Reading a minibinder interface on ribosomal protein bL12

The target is large ribosomal subunit protein bL12, from the Terrabacteria group: MTKEQIIEAVKNMTVLELNELVKAIEEEFGVTAAAPVVVAGGAAAGAEAAAEKTEFDVILADAGAQKIKVIKVVREITGLGLKEAKDLVDNTPKPIKEGIAKEEAEEIKAALEEAGAKVEIK

The starting design is a 78-residue helical minibinder: SMSKREAIRLLTEMLQSLAREVGDVEDPSLKRIMDRAFDEGMDILEEVEADYNEEELRKTERFRRRHRRVMARKAAQQ

Structure prediction before any mutation:
Amino acid sequence: MTKEQIIEAVKNMTVLELNELVKAIEEEFGVTAAAPVVVAGGAAAGAEAAAEKTEFDVILADAGAQKIKVIKVVREITGLGLKEAKDLVDNTPKPIKEGIAKEEAEEIKAALEEAGAKVEIK
Amino acid sequence: SMSKREAIRLLTEMLQSLAREVGDVEDPSLKRIMDRAFDEGMDILEEVEADYNEEELRKTERFRRRHRRVMARKAAQQ
């Protein structure tokens, strides 16, 4: 067996085990996985300039203790793949969004802070 | 059967493992499967956590209500 075949078999087993666990939990506790919410149409560019600062950057300063929750929020905000989002979360501080409106920046900050992250708007 | 607390622990561990392992995967089809599995697993984890926390709050309130009744009965006897 090649290295790639072994890695694929192990990863496929993990996914299968997760699916079986999810099904068992759904049946035992009466919950269902929601369909993934695809954030199509990412952040719009085109914030207007004004006399005061109108474009803001959201910086993920620290991921906190609950990295998988932060990773999920980052994926929802950015549309990144799991690996890319994990790399971002592991290598803080990092910008998540740049050049966005203050209101959008505050919403993103709130979502990340709810997941336990430390966030700065600049 | 599995308790909600154990389900939370196992899901968290498997999701952490999945996130660690995706970096070693070169096959784009497998990466997409792992991406979807992570998202679905996180949705279930959050739902089970919410149910567990609500159940724990109800247990705490029942205990506090029973304790208040016990203390009131003792006061009336003295």

The binder begins against two parts of the target. One lies near the N-terminus and includes K11, L21, I25 and F29. The other is a mostly helical patch where hydrophobic I68, I71 and L82 sit among positively charged K69, K72, R75 and K83. Structures and binding changes alike are computed for each variant, not measured.

Each round makes substitutions in the binder and compares the result with the baseline, the best design so far.

1. Problem: In helix 1, E21 forms a backbone hydrogen bond with target K11, and V22 rests on target L82 and K83. In helix 2, D35 makes a salt bridge with target R75 and hydrogen bonds to the L82 backbone. What is the predicted verdict on E21D, V22Q and D35F: tighter, looser or the same? Solution: Much looser, with no reliable pose. Phenylalanine cannot replace aspartate's polar bonds, though any of the three could be responsible.

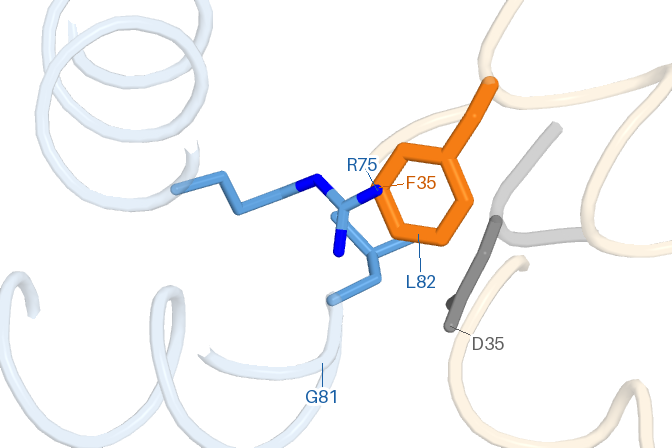
D35F near target R75, G81 and L82, designs superimposed, with the old side chain gray, the new one orange and target residues blue. Dashes in these pictures mark polar contacts in a single prediction; a bond that most other predictions lack is treated as absent in the text.

2. Problem: G23, late in helix 1, only grazes target K83. Hypothetically, would G23L make predicted binding worse or better? Solution: Far worse, and the binder finds no convincing placement. Leucine adds bulk where there was no side chain, which this version of the binder may not accommodate.

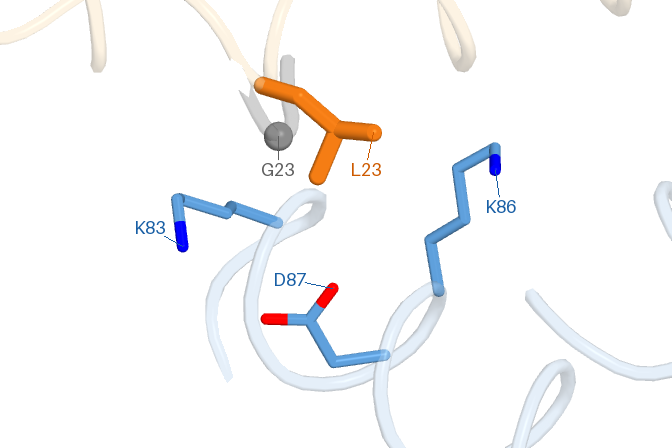
G23L beside target K83, K86 and D87.

3. Problem: R5 in helix 1 has no steady partner, G23 grazes target K83, and K31 in helix 2 brushes target K83 and E84. Would one anticipate weaker binding with R5E, G23L and K31R? Solution: No, better binding is predicted, and all three enter the baseline. L23 packs on target K86 and makes a backbone hydrogen bond with K83. R31 forms a salt bridge with target E84 and lies against K83 despite their like charges, while E5 stays unengaged. Since G23L fares badly alone, it apparently needs one or both companions.

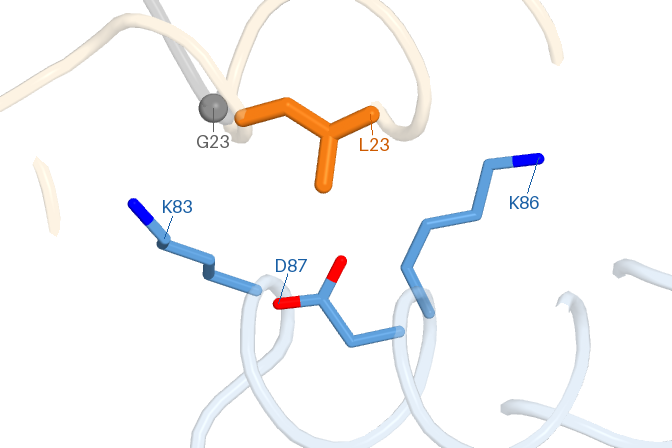
G23L with target K83, K86 and D87, designs superimposed.

4. Problem: A72 and Q77, in helix 3, make no lasting contact with the target. True or false: A72G with Q77L changes predicted binding very little. Solution: False; it improves, and both are kept. Neither new residue engages the target, but binder A7 regains target F29, and binder E21 and V25 regain target K11. Any effect is presumably indirect.

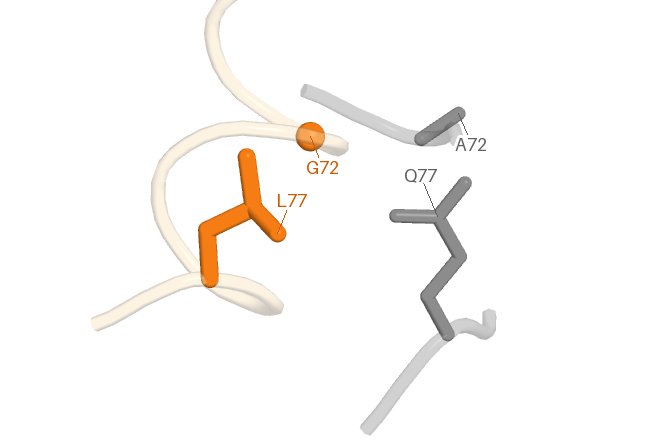
A72G and Q77L, designs superimposed, with no target residue close enough to draw.

5. Problem: L23 sits against target K83 and K86, loop residue E26 has no steady partner, and E47 in helix 2 touches target V31. Would swapping in L23R, E26A and E47D be a predicted upgrade? Solution: No, a large downgrade, leaving the pose uncertain. Arginine beside target lysines could be repelled, although the round does not isolate it.

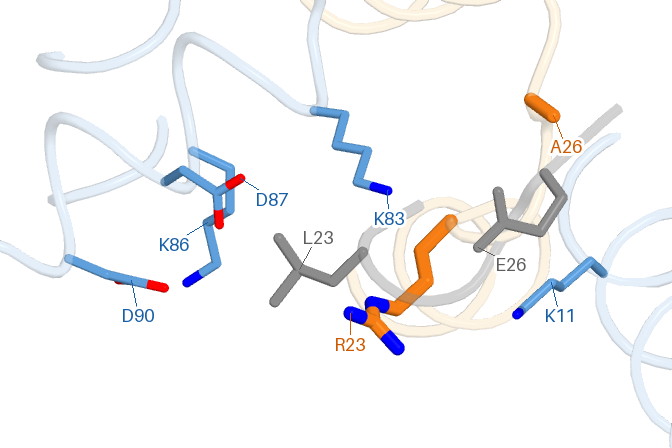
L23R and E26A near target K11, K83, K86 and D87, designs superimposed.

6. Problem: D24, at the end of helix 1, brushes target K11. Is D24P predicted to bind tighter, looser or the same? Solution: Far looser, with no settled pose. Proline restricts the backbone and lacks an amide hydrogen, so it may distort the helix end next to binder L23.

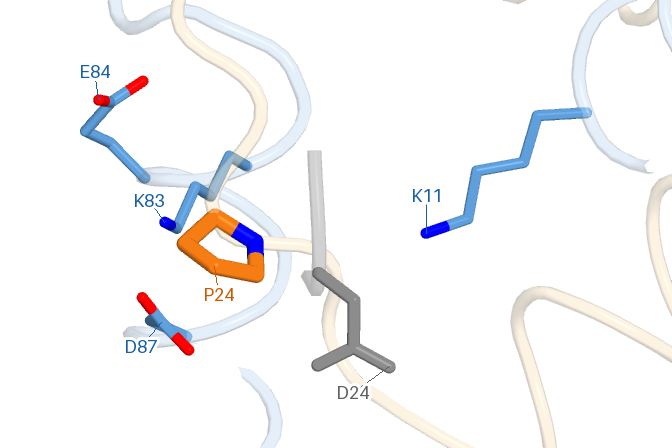
D24P near target K11, K83, E84 and D87, designs superimposed.

7. Problem: E21 hydrogen bonds with target K11 and T14, D24 brushes target K11, and E49 in helix 2 forms a salt bridge with target K69. Would E21D, D24E and E49F make modelled binding worse or better? Solution: Much worse, and no dependable complex emerges. E49F removes a charge partner and E21D shortens a hydrogen-bonding side chain; either could contribute.

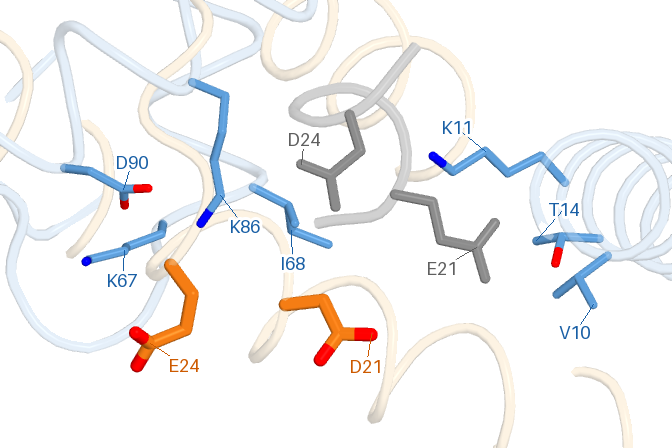
E21D and D24E near target K11, T14 and K86, designs superimposed.

8. Problem: D24 still makes only glancing contact with target K11. Should we expect D24Y to bind less well than the baseline? Solution: No, comparable binding is expected, and the baseline stands. Y24 grazes target I7, while a few contacts lapse, including binder L23's hydrogen bond to target K83. Tolerance of tyrosine suggests that proline's trouble is backbone shape more than lost charge.

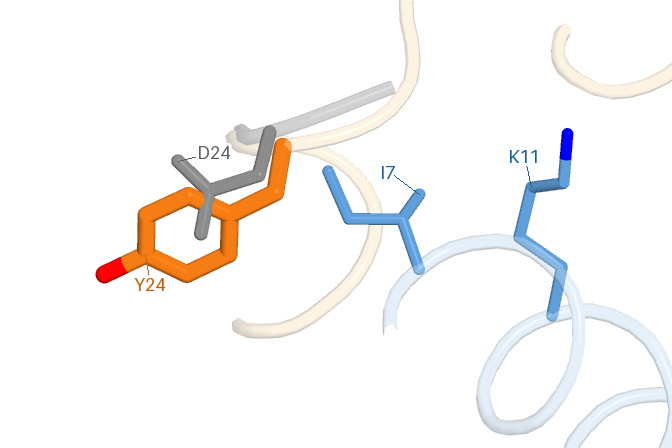
D24Y beside target I7 and K11.

9. Problem: E56, in helix 3, has no regular target contact. True or false: E56V leaves predicted binding almost unchanged. Solution: False; it improves, and E56V joins the baseline. V56 has no steady partner either. The pose shifts, with binder K4 and A7 leaving target F29 and A7 also leaving I25. The contacts do not explain the gain, but that N-terminal grip appears dispensable.

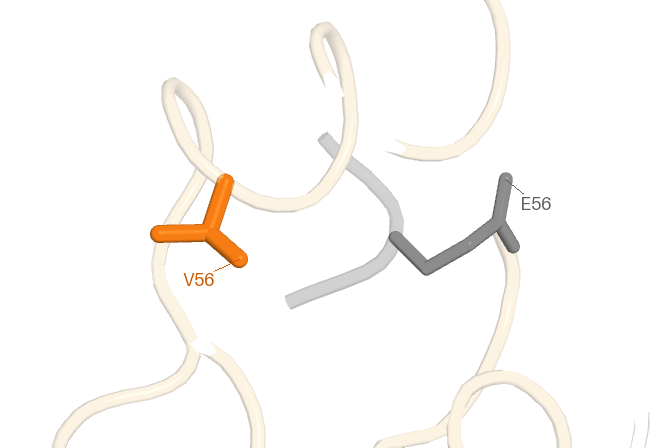
E56V, designs superimposed, with no target residue within drawing range.

10. Problem: L18 in helix 1 and M34 in helix 2 lightly touch target L82. D35 packs on target R75 and G81 and hydrogen bonds to the L82 backbone. Suppose L18A, M34I and D35R go in: a predicted upgrade? Solution: No, a steep downgrade, without a trustworthy pose. D35R puts a positive charge near target R75, a plausible cause, though the other two could disturb the binder's own packing.

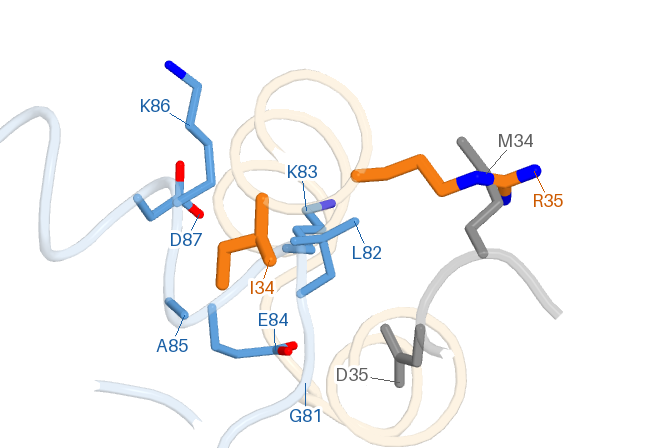
D35R and M34I near target G81, L82, K83 and E84, designs superimposed.

11. Problem: V22 packs on target L82 and K83, and D39 in helix 2 pairs with target R75. What is the computed verdict on V22L with D39S? Solution: Much looser, and the binder's placement becomes doubtful. Serine gives up the salt bridge and leucine may overfill valine's space, but their effects cannot be separated.

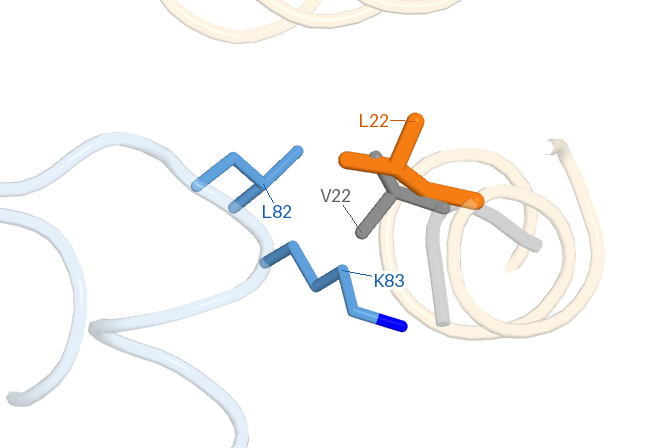
V22L beside target L82 and K83.

12. Problem: A19, in helix 1, rests on target K86. Would A19H make predicted binding worse or better? Solution: Far worse. H19 reaches target I68 and I71 as well as K86, and binder D35 gains a salt bridge with target R75. However, binder T12, F38 and M42 lose target I68, K72 and K69, respectively. The ring probably wedges the surfaces apart.

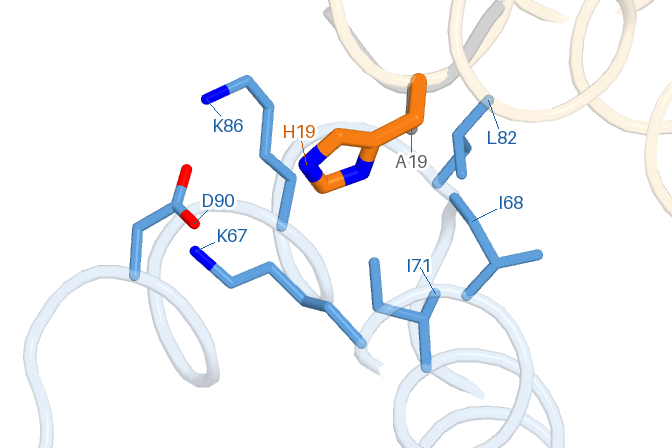
A19H among target I68, I71, L82 and K86.

13. Problem: In helix 1, L15 packs on target I68 and R20 grazes target K86. R31 lies on target K83 and pairs with E84. Would one anticipate weaker binding from L15I, R20Q and R31F? Solution: Yes, far weaker binding is predicted, with no clear pose. Isoleucine branches closer to the backbone and may fit I68 poorly, while phenylalanine cannot pair with E84. Neither is tested alone.

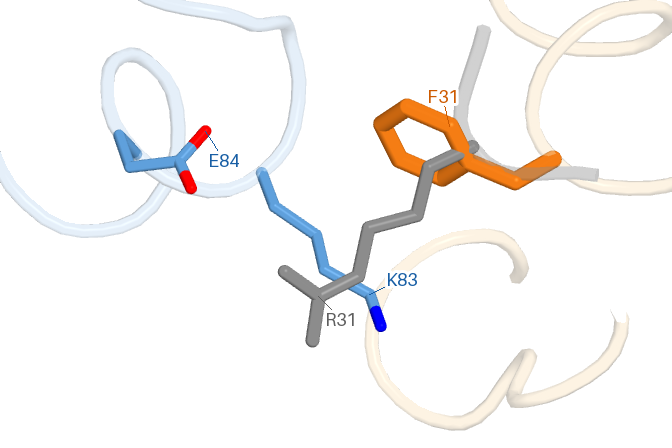
R31F beside target K83 and E84.

14. Problem: F38, in helix 2, packs against target I68, I71, K72 and L82. True or false: F38Q makes little difference to modelled binding. Solution: False; it deteriorates sharply, and the complex is no longer well defined. The aromatic ring covers a hydrophobic patch that smaller, polar glutamine probably cannot fill.

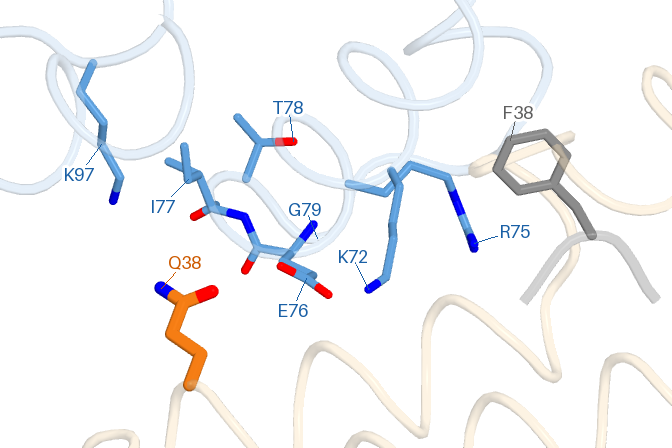
F38Q with target K72, R75, E76 and I77, designs superimposed.

15. Problem: A19 rests on target K86, E26 now skims target K83, and F38 covers target I68, I71, K72 and L82. Would A19G, E26G and F38S be a predicted upgrade? Solution: No, a severe downgrade, with no credible pose. Given round 14, losing the ring may be enough, although glycine at 19 could also destabilize helix 1.

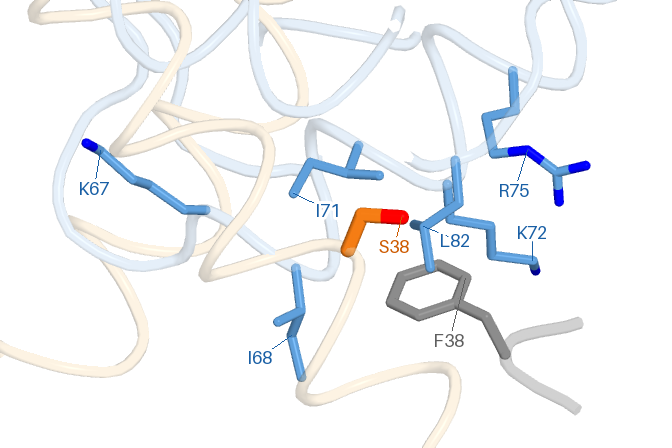
F38S near target I68, I71, K72 and L82, designs superimposed.

16. Problem: A19 meets target K86 with just a methyl group. Is A19F predicted to be tighter, looser or the same? Solution: Much looser. F19 touches target K67, I68, I71 and K86, and binder D35 and D43 gain salt bridges with target R75 and K72. Yet binder T12 again loses target I68. Histidine and phenylalanine both fare badly despite added contacts, which points to size as the problem.

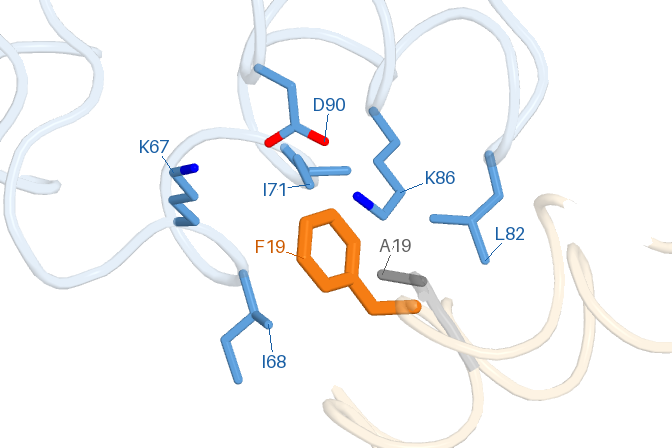
A19F among target K67, I68, I71 and K86.

17. Problem: L15 contacts target I68, L23 contacts target K83 and K86, and D35 hydrogen bonds to the target's L82 backbone. Would L15F, L23M and D35A make computed binding worse or better? Solution: Far worse, with the pose unresolved. Alanine cannot make that hydrogen bond, and both leucine replacements alter packing shapes, so the cause remains open.

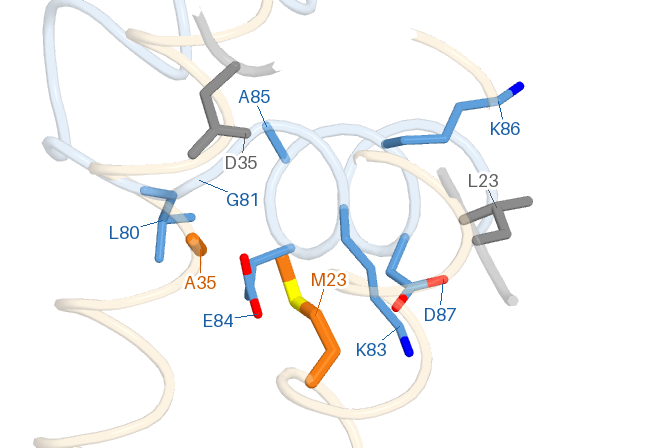
L23M and D35A near target G81, K83 and K86, designs superimposed.

18. Problem: R31 engages target K83 and E84, D43 in helix 2 barely reaches target K72, and T60 in helix 3 has no steady partner. Should R31Q, D43E and T60V be expected to weaken binding? Solution: No, similar binding is predicted, and the baseline stays. Q31 only skims K83, and neither E43 nor V60 engages the target. Binder V25 gains a backbone hydrogen bond with target K83, and D35 a salt bridge with target R75, perhaps offsetting the lost bridge to E84.

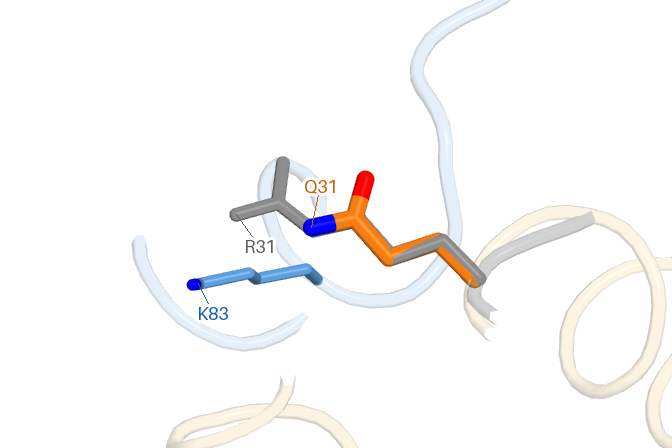
R31Q beside target K83, designs superimposed.

19. Problem: Q16, in helix 1, packs on target I68. True or false: Q16T changes predicted binding very little. Solution: True, so it is not adopted. Shorter T16 only grazes I68, suggesting that this contact matters little while binder L15, F38 and M42 also cover that residue.

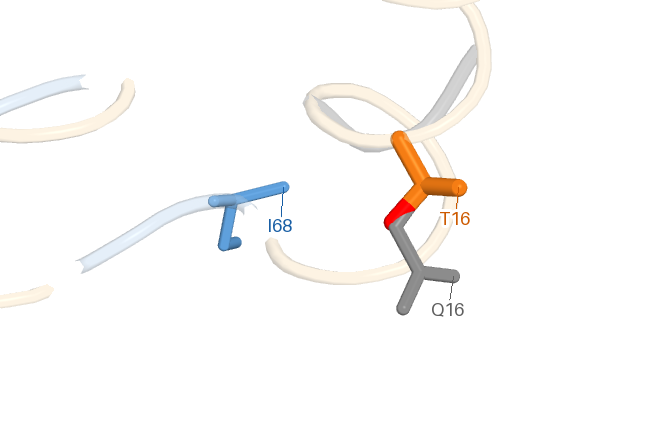
Q16T beside target I68.

The best design overall is the baseline from round 9, carrying R5E, G23L, K31R, E56V, A72G and Q77L. It has a confidently modelled interface and is predicted to bind far better than the start.

Its sequence is: SMSKEEAIRLLTEMLQSLAREVLDVEDPSLRRIMDRAFDEGMDILEEVEADYNEEVLRKTERFRRRHRRVMGRKAALQ

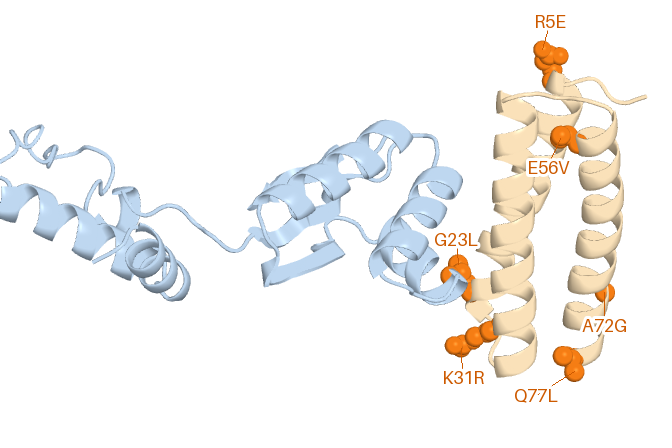
The final complex, target pale blue and binder pale orange, with side chains that differ from the start as orange spheres.

So what does this target want? The predictions favor binder helices 1 and 2 lying across the patch around target I68, I71 and L82, with no steady hold on the N-terminal region. Binder F38 is the best-supported anchor and appears to need a large hydrophobic side chain. Around it, binder T12, L15, Q16 and M42 cover target I68, V22 meets target L82, and L23 lies against target K83 and K86, though that leucine depends on its sequence context.

Along the positively charged rim, the favored design places acids: binder D39 against target R75, E46 against K72 and E49 against K69, with D35 bonding to the target's L82 backbone. None is changed alone, so their individual importance is inferred. Binder position 31 can work without its salt bridge, and positions 16 and 24 allow some variation.

The predictions argue against a ring at 19, where small alanine fits, a polar residue at 38, and proline at 24. They also reward some changes in helix 3, away from the interface, for reasons the contacts leave unexplained.